# A nanobody at the surface of phosphoglycolate phosphatase

The starting design was a 123-residue nanobody set against phosphoglycolate phosphatase from Synergistota. All three of its binding loops, CDR1 to CDR3, met the target, as did part of its framework.

Target sequence: MTIECVIFDFDMTLVDSSYAVTESMNRVAEKEGLPGVTREDVLSVIGIPIRESWEKIWGRFEESWLTDFRAGFSQQEYAGILPFPGTVRVLEELSTRGVRLGIASNRQKPAPPLQVLKLDGYFDSVVGMDDVERGKPAPDMILKGMSDLGGRPDTTLFVGDTADDMAAGRSAGIRPVGLTTGFFTPEVLYSAGAWRVFDSVEDVLSLFEPGATACD

Starting design: QVQLVESGGGVVQPGRSLRLSCAASGFTSLGFYMGWYRQAPGKQRELVASIFWLVGSTNYADSVKGRFTISRDNSKNTMYLQMNSLKPEDTAVYYCARWSPLSWFFGDDEIYWGQGTQVTVSS

Structure prediction before any mutation:
């Protein structure tokens, strides 16, 4: 069996959005005289709601801090989004092999950040919430992406980092590939229907080796 | 039409037990936490226990470890809090809550709340 199309989620799959979160927290910290945080500090608490996380990190929480965080985050969202190491290499390699590429993201419009990052040229389909009635975990945007690419279920992969991504892939009738680059463990991703789980977007290339996609 | 409905609160003597329930409906996402918060008079709302729904992993505030147990029934979309060895300090309004770990990335700290159920521990 040959993979002809790959559809990717965007945030925490191709790009690391956690730097934007960290930067916005540090802007609040600087303004309020609080200790700065590392990206690792942020990742260690991301499964806890923001109030409880900030009480853990800073010892207390003020509503004005959250207001400032959200305002700064919105203003700098595209500036804080960076490709994961290996994202460009994966897109280049798949493109060289003639694999058709798409985006299916719960962002309203994923095209602008793709353009800012100069990644838009790799994709023949870019689907966001503005393009469908229902976002993931519904299959709508994956089905649209597969149709745009001329793909078939048995030769198309969906690659994402969340439980909703895995469920959307299964509902679309395609094999979902999970990445631990987000905040979900392999256990969670497999429970949601992942076919394979990897720690890096580069590991997706292993599925293009002889025998890798043989019937499992 | 998302909804969280709590039940099971009441007045009990110290050392007794209560079991709270929270029925969830209208939600579609799979990667979410549910949990119990409480708010005593004059105090801020605090997280007491949480469960990651899909796999059932749990977390507890230190003040309730060993006394409270959070659990879930997938078939009924219902979360429970078994509260044993209750103390007067446990007196609070208890709220069912649901949230996603992804809310951080979009500047959205959206937590869905139930109406709350009163627990009073007194002689």
């Amino acid at each position: 069996m040959t993979i002809e199309c790959v559809i990717f989620d965007f945030d925490m799959t191709l790009v690391d959005s956690s730097y934007a979160v960290t930067e916005s927290m540090n802007r609040v910290a600087e303004k309020e005289g609080l200790p700065g945080v590392t990206r690792e500090d942020v990742l260690s608490v991301i499964g806890i709601p923001i109030r409880e996380s900030w009480e853990k990190i800073w010892g207390r929480f003020e509503e004005s801090w959250l207001t400032d965080f959200r305002a700064g985050f919105s203003q700098q969202e595209y500036a804080g989004i960076l490709p994961f190491p290996g994202t460009v290499r994966v897109l280049e390699e798949l493109s060289t092999r003639g694999v058709r590429l798409g985006i299916a993201s719960n962002r309203q419009k994923p095209a602008p950040p793709l353009q800012v990052l100069k990644l838009d040229g790799y994709f023949d389909s870019v689907v966001g919430m503005d393009d469908v009635e229902r976002g993931k975990p519904a299959p709508d945007m994956i089905l649209k992406g597969m149709s745009d690419l001329g793909g078939r279920p048995d030769t198309t992969l969906f690659v994402g980092d969340t439980a909703d991504d895995m469920a959307a892939g299964r509902s679309a009738g395609i094999r979902p590939v999970g990445l631990t680059t987000g905040f979900f463990t392999p256990e969670v991703l497999y429970s949601a229907g992942a076919w394979r789980v990897f720690d890096s977007v580069e590991d997706v290339l292993s599925l293009f080796e002889p025998g890798a996609t043989a019937c499992d | 039409q998302v909804q969280l409905v709590e039940s099971g609160g009441g007045v009990v003597q110290p050392g007794r037990s209560l079991r709270l329930s929270c029925a969830a409906s209208g939600f579609t996402s799979l990667g979410f936490y549910m949990g119990w918060y409480r708010q005593a008079p004059g105090k801020q709302r605090e997280l007491v226990a949480s469960i990651f729904w899909l796999v059932g992993s749990t977390n507890y505030a230190d003040s309730v470890k060993g006394r409270f147990t959070i659990s879930r029934d997938n078939s009924k979309n219902t979360m429970y809090l078994q509260m044993n060895s209750l103390k007067p300090e446990d007196t609070a309004v208890y709220y069912c809550a649901r949230w996603s770990p992804l809310s951080w990335f979009f500047g959205d700290d959206e937590i869905y709340w139930g109406q709350g159920t009163q627990v009073t521990v007194s002689s």

With each chain numbered sequentially, CDR1 lay beside target Asp164, and CDR2 rested on target Phe184 and Val188. CDR3 placed Trp104 among the target's Val21, Met25, Val45 and Ile50, while framework Tyr37 hydrogen-bonded to target Glu52.

All structures and binding effects here were predicted by a model, and experiments might show otherwise. Each mutant was compared with the template, the best design up to that point.

## 1. Binder position 29

The first mutant carried isoleucine in place of Ser29, a CDR1 residue that grazed target Pro137 and Asp164. It ranked lower than the starting design and could not be placed reliably on the target. A branched hydrocarbon may have been a poor neighbour for the acidic Asp164.

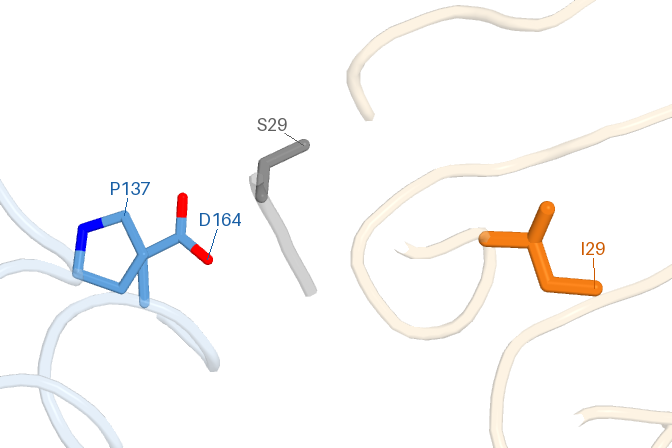
Isoleucine (orange) in place of Ser29 (gray), with the mutant laid onto the template's pose beside target Pro137 and Asp164 (blue). Here and below, any dashes link polar atoms that lie close in one sampled model; a bond that most other predictions lack is treated as absent in the text.

## 2. Binder position 105

Proline was put in place of Phe105, whose ring extended from CDR3 to target Met12, Ser17, Ser18, Val21 and Phe183. The mutant ranked lower. Its binding geometry was uncertain, but proline restricts the backbone and lacks an amide hydrogen, so it may have distorted the loop.

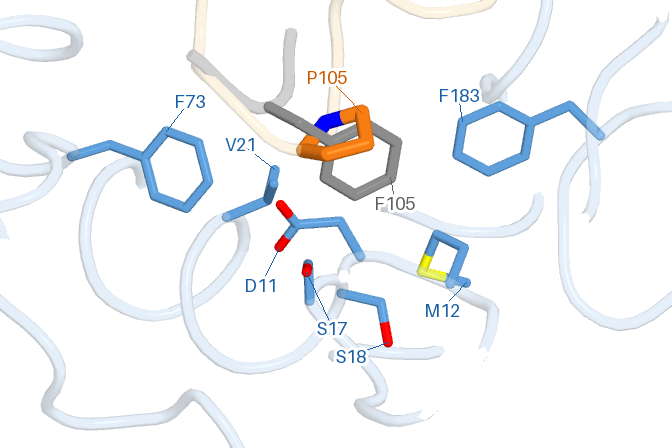
Proline in place of Phe105, with target Met12, Ser17, Val21 and Phe183.

## 3. Binder position 31

In CDR1, asparagine stood in place of Gly31, which had lightly touched target Ala163, Asp164 and Phe184. This design ranked below the template. No dependable arrangement of the complex emerged, leaving no contacts to explain the result.

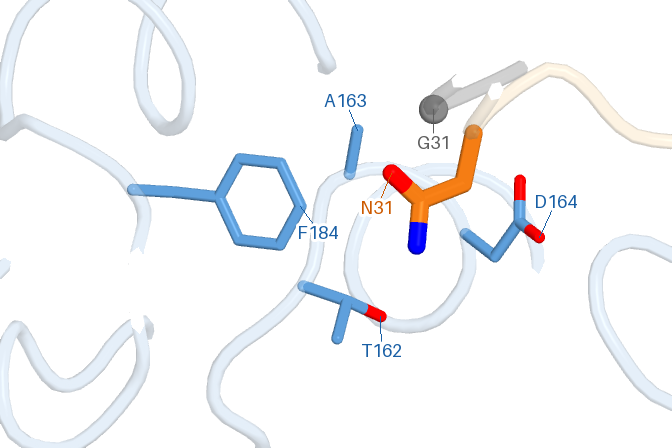
Asparagine in place of Gly31, near target Thr162, Ala163, Asp164 and Phe184.

## 4. Binder position 105

Valine in place of Phe105 removed the ring that lay against target Met12, Ser17, Ser18, Val21 and Phe183. The rank was about the same, and the template was kept. Valine retained only Val21, and binder Leu102 and Trp104 lost their contacts with target Thr162 and Ser53, respectively. The ring's broad footprint apparently counted for little.

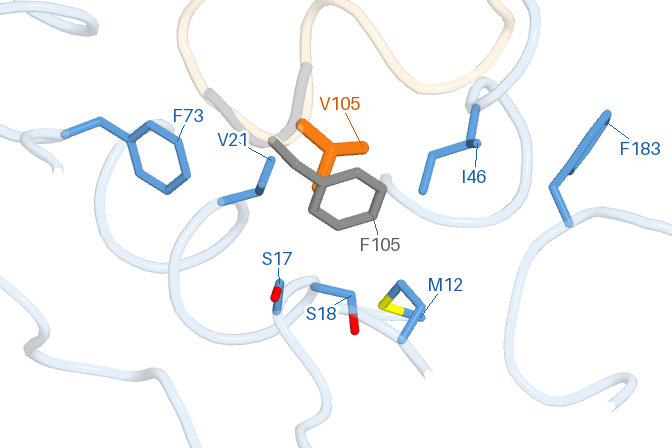
Valine in place of Phe105, with target Met12, Ser17, Val21 and Phe183.

## 5. Binder position 101

This mutant had tyrosine in place of Pro101, a CDR3 residue in marginal contact with target Gly47 and Phe184. It ranked higher and became the template.

Tyr101 lay against target Ile46, Phe183 and Phe184 and formed a main-chain hydrogen bond with Gly47. Binder Trp104 also reached target Phe69, although contacts with target Thr162 and Met12 lapsed elsewhere in the loop. The gain plausibly came from pairing an aromatic ring with a nonpolar patch while freeing the backbone from proline's constraints.

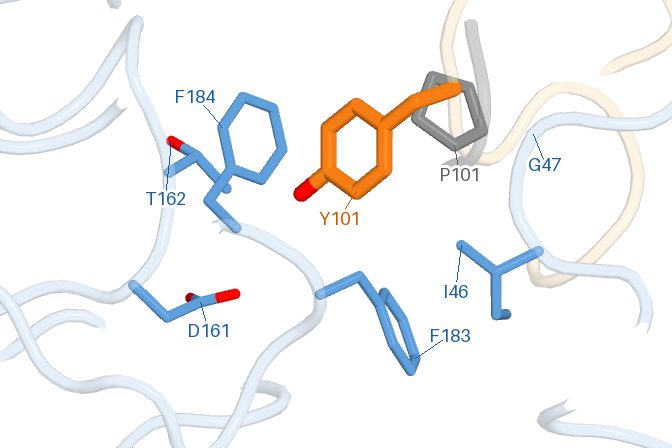
Tyrosine in place of Pro101, with target Ile46, Gly47, Phe183 and Phe184.

## 6. Binder position 31

Lysine was introduced in place of Gly31, whose backbone now hydrogen-bonded to target Asp164. The mutant ranked far lower, with no well-defined fit to the target. Although lysine can pair with aspartate, its length or positive charge may have been ill suited to this spot.

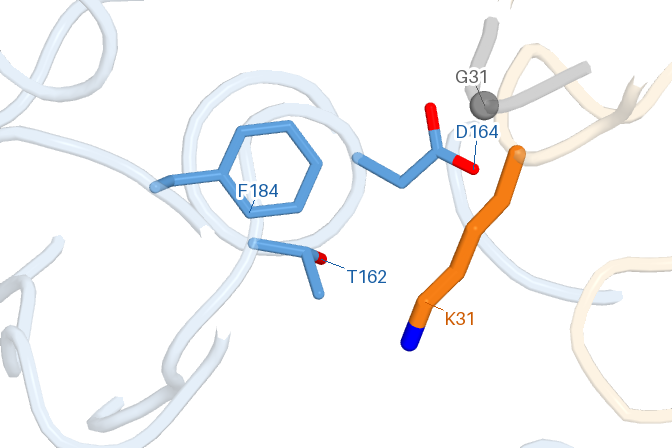
Lysine in place of Gly31, near target Thr162, Asp164 and Phe184.

## 7. Binder position 111

Near the end of CDR3, phenylalanine went in place of Ile111, which rested on target Pro49. A far lower rank followed, and the complex could not be modelled with confidence. The larger, rigid ring may have crowded the base of the loop.

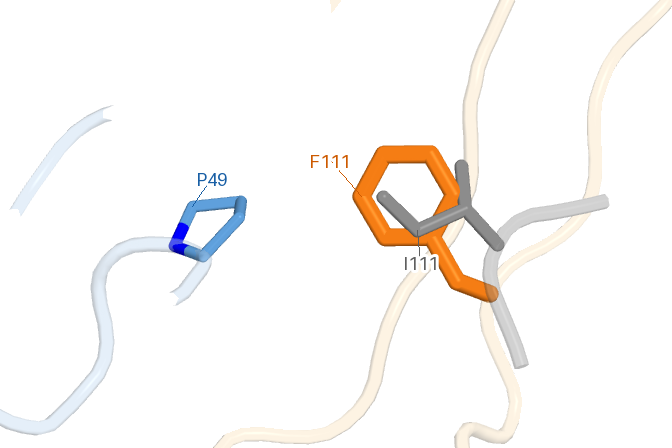
Phenylalanine in place of Ile111, beside target Pro49.

## 8. Binder position 30

Asparagine in place of Leu30 altered a CDR1 residue that leaned on target Ala167 and hydrogen-bonded through its backbone to Asp164. This mutant ranked far lower. Asn30 made no lasting contact with the target, suggesting that leucine's nonpolar packing had helped hold the backbone in position.

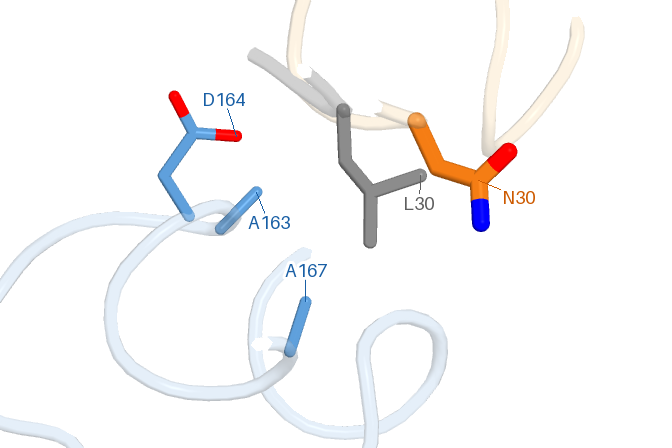
Asparagine in place of Leu30, with target Ala163, Asp164 and Ala167.

## 9. Binder position 31

Aspartate was put in place of Gly31, at the site of the backbone hydrogen bond to target Asp164. The design ranked far higher and became the template, carrying Tyr101 with it.

Asp31 hydrogen-bonded to target Thr162 and to the backbone of Ala163 and Asp164, and it fitted against Thr162, Asp164 and Phe184. The target passes from loop to helix here, and exposed amide groups at the start of a helix are good partners for a carboxylate. This probably outweighed repulsion from the nearby Asp164 side chain, and would explain why neither neutral asparagine nor positive lysine had served. Among other changes, binder Leu30 shifted from target Ala167 to Ala163, the backbone of binder Gly107 bonded to target Arg70, and Tyr101 lost its bond to target Gly47.

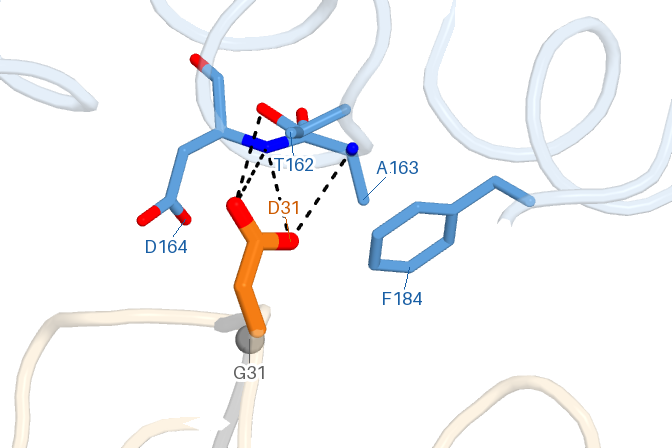
Aspartate in place of Gly31, with target Thr162, Ala163, Asp164 and Phe184.

## 10. Binder position 104

Valine was tried in place of Trp104, which in this template contacted target Val21 and Ile50. The rank hardly moved, and tryptophan stayed. Valine only brushed target Val21, Ile46, Ile50 and Phe69, while binder Leu102 and Asp109 also lost packing. The contacts did not explain why so little changed.

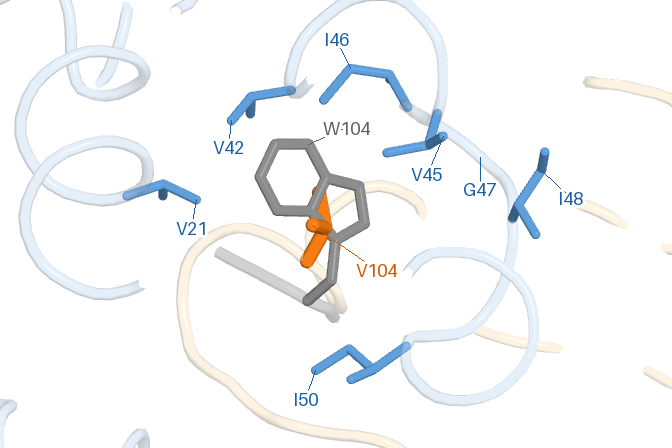
Valine in place of Trp104, with target Val21, Ile46 and Ile50.

## 11. Binder position 101

Proline returned in place of Tyr101, which had been lying against target Thr162, Phe183 and Phe184. The reversion ranked lower. Proline touched target Gly47 and Phe184, and added CDR2 contacts with target Glu187, Val188 and Ser191 did not compensate. Because this template already lacked the main-chain bond to Gly47, the result pointed to a contribution from the tyrosine ring itself.

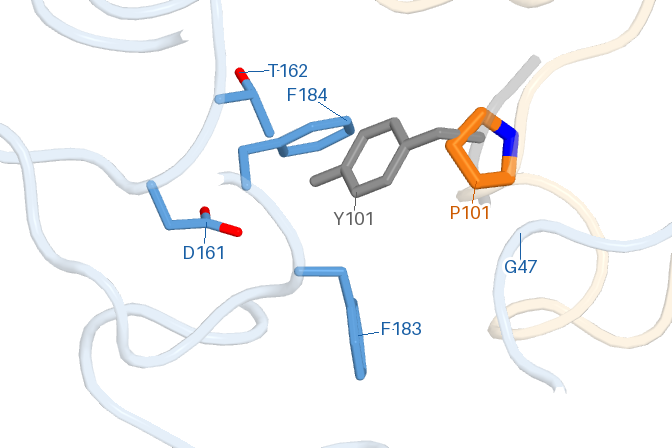
Proline in place of Tyr101, with target Gly47, Thr162, Phe183 and Phe184.

## 12. Binder position 33

Alanine in place of Tyr33 shortened a CDR1 side chain that sat on target Gly47. The mutant ranked higher and was adopted as the template.

Ala33 still touched Gly47, and binder Tyr101 regained its main-chain bond to that residue while leaving target Thr162. Binder Asn59 reached target Ile48, and binder Trp104 reached target Trp54. A methyl group probably let the nanobody settle more closely against the target loop than the bulky ring had allowed.

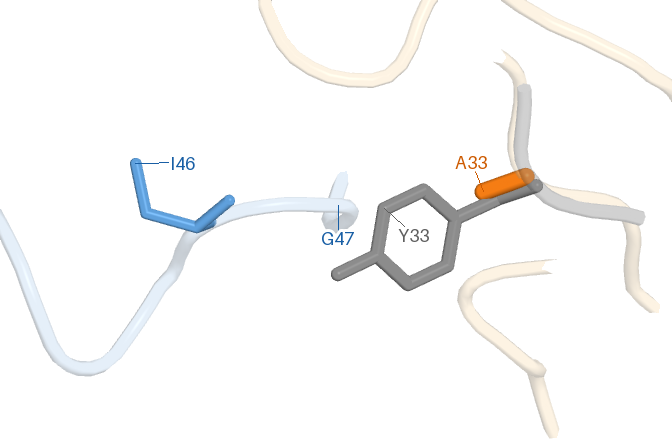
Alanine in place of Tyr33, beside target Ile46 and Gly47.

## 13. Binder position 31

Leucine went in place of Asp31, the hydrogen-bonding partner of target Thr162, Ala163 and Asp164. This design ranked far below the template. Leucine preserved the packing against target Thr162, Asp164 and Phe184 but made none of the hydrogen bonds, and binder Ala33 parted from target Gly47. Aspartate's value therefore seemed to lie in its polar bonds more than in filling space.

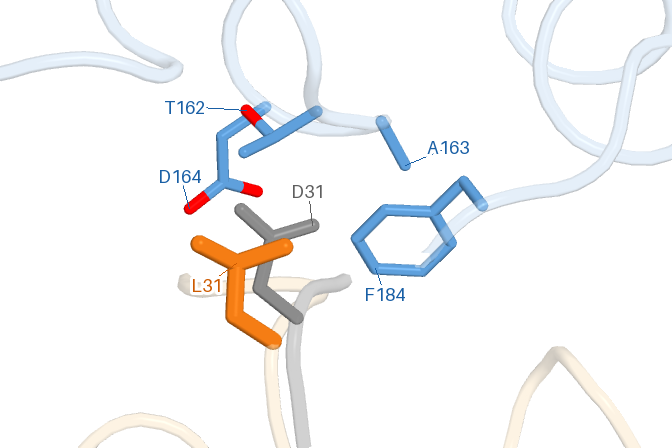
Leucine in place of Asp31, with target Thr162, Ala163, Asp164 and Phe184.

## 14. Binder position 105

Aspartate was placed in CDR3 in place of Phe105, which now met target Val21, Val42 and Ile46. The mutant ranked about level with the template and was not retained. Asp105 merely skimmed target Val21 and Phe73. Binder Trp104 traded target Met25, Val45 and a bond to Ile48 for contact with Val42 and Ile46, while binder Asn59 hydrogen-bonded to target Lys56. These adjustments may have offset the missing ring.

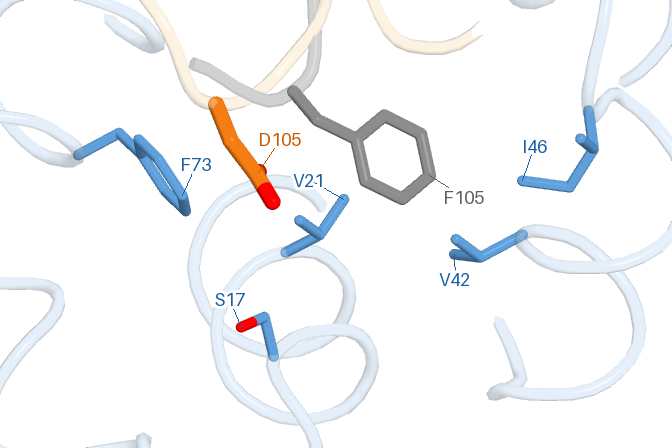
Aspartate in place of Phe105, with target Val21, Val42, Ile46 and Phe73.

## 15. Binder position 28

Serine in place of Thr28 removed a methyl group from a CDR1 residue that scarcely reached target Pro137 and Asp164. The rank was essentially unchanged, so the template stood. Serine remained just as peripheral, which probably explained the tolerance, although binder Trp104 gained a hydrogen bond to target Ser53.

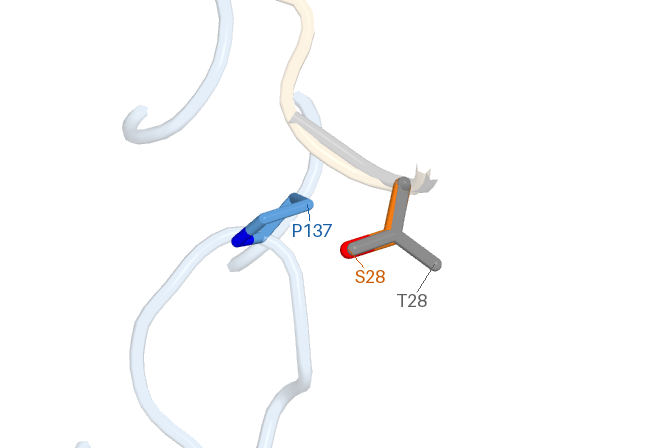
Serine in place of Thr28, beside target Pro137.

## 16. Binder position 59

In CDR2, tyrosine was put in place of Asn59, a neighbour of target Ile48. Mutant and template ranked about equally, and asparagine was kept. Tyrosine rested on the same Ile48, its extra bulk apparently finding no further partner.

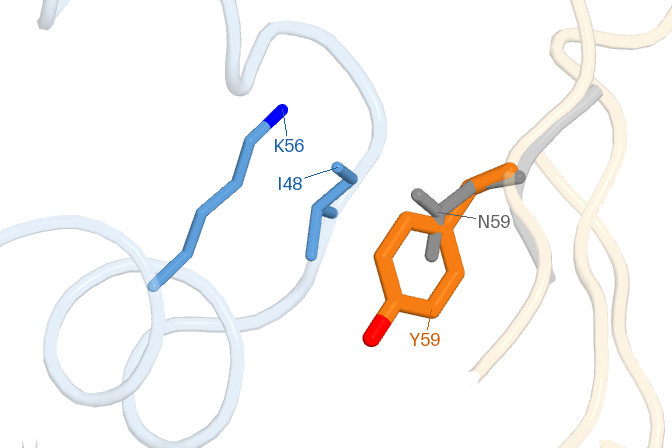
Tyrosine in place of Asn59, near target Ile48 and Lys56.

## The resulting design and the target's preferences

The best design was mutant 12, which combined the mutations to Asp31, Ala33 and Tyr101. It ranked far higher than the start, and its interface was predicted with confidence.

Final design: QVQLVESGGGVVQPGRSLRLSCAASGFTSLDFAMGWYRQAPGKQRELVASIFWLVGSTNYADSVKGRFTISRDNSKNTMYLQMNSLKPEDTAVYYCARWSYLSWFFGDDEIYWGQGTQVTVSS

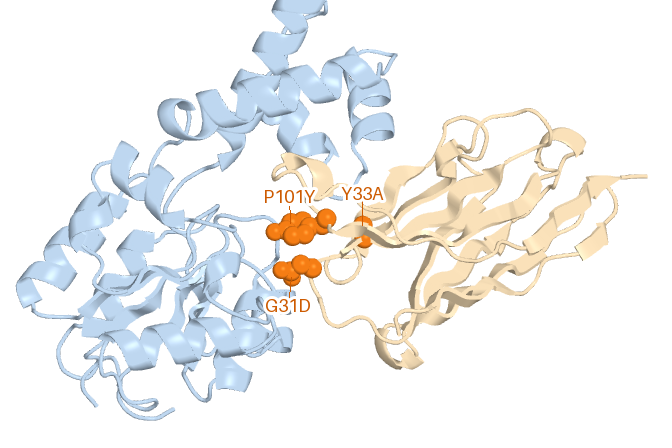
The final complex, with the target pale blue, the binder pale orange and the side chains that differ from the start as orange spheres.

The predictions favored aspartate at binder position 31, hydrogen-bonded to the start of the target helix at Thr162 to Asp164, with a nonpolar leucine beside it at 30. They also favored an aromatic tyrosine at 101, spanning target Ile46, Phe183 and Phe184, and a small side chain at 33 opposite target Gly47.

Binder positions 104 and 105 made extensive contacts, yet each tolerated a smaller residue, and positions 28 and 59 were indifferent to the mutations tried. The choices to avoid, for predicted binding, were asparagine, lysine or leucine at 31, asparagine at 30, isoleucine at 29, phenylalanine at 111, and proline at 101 or 105.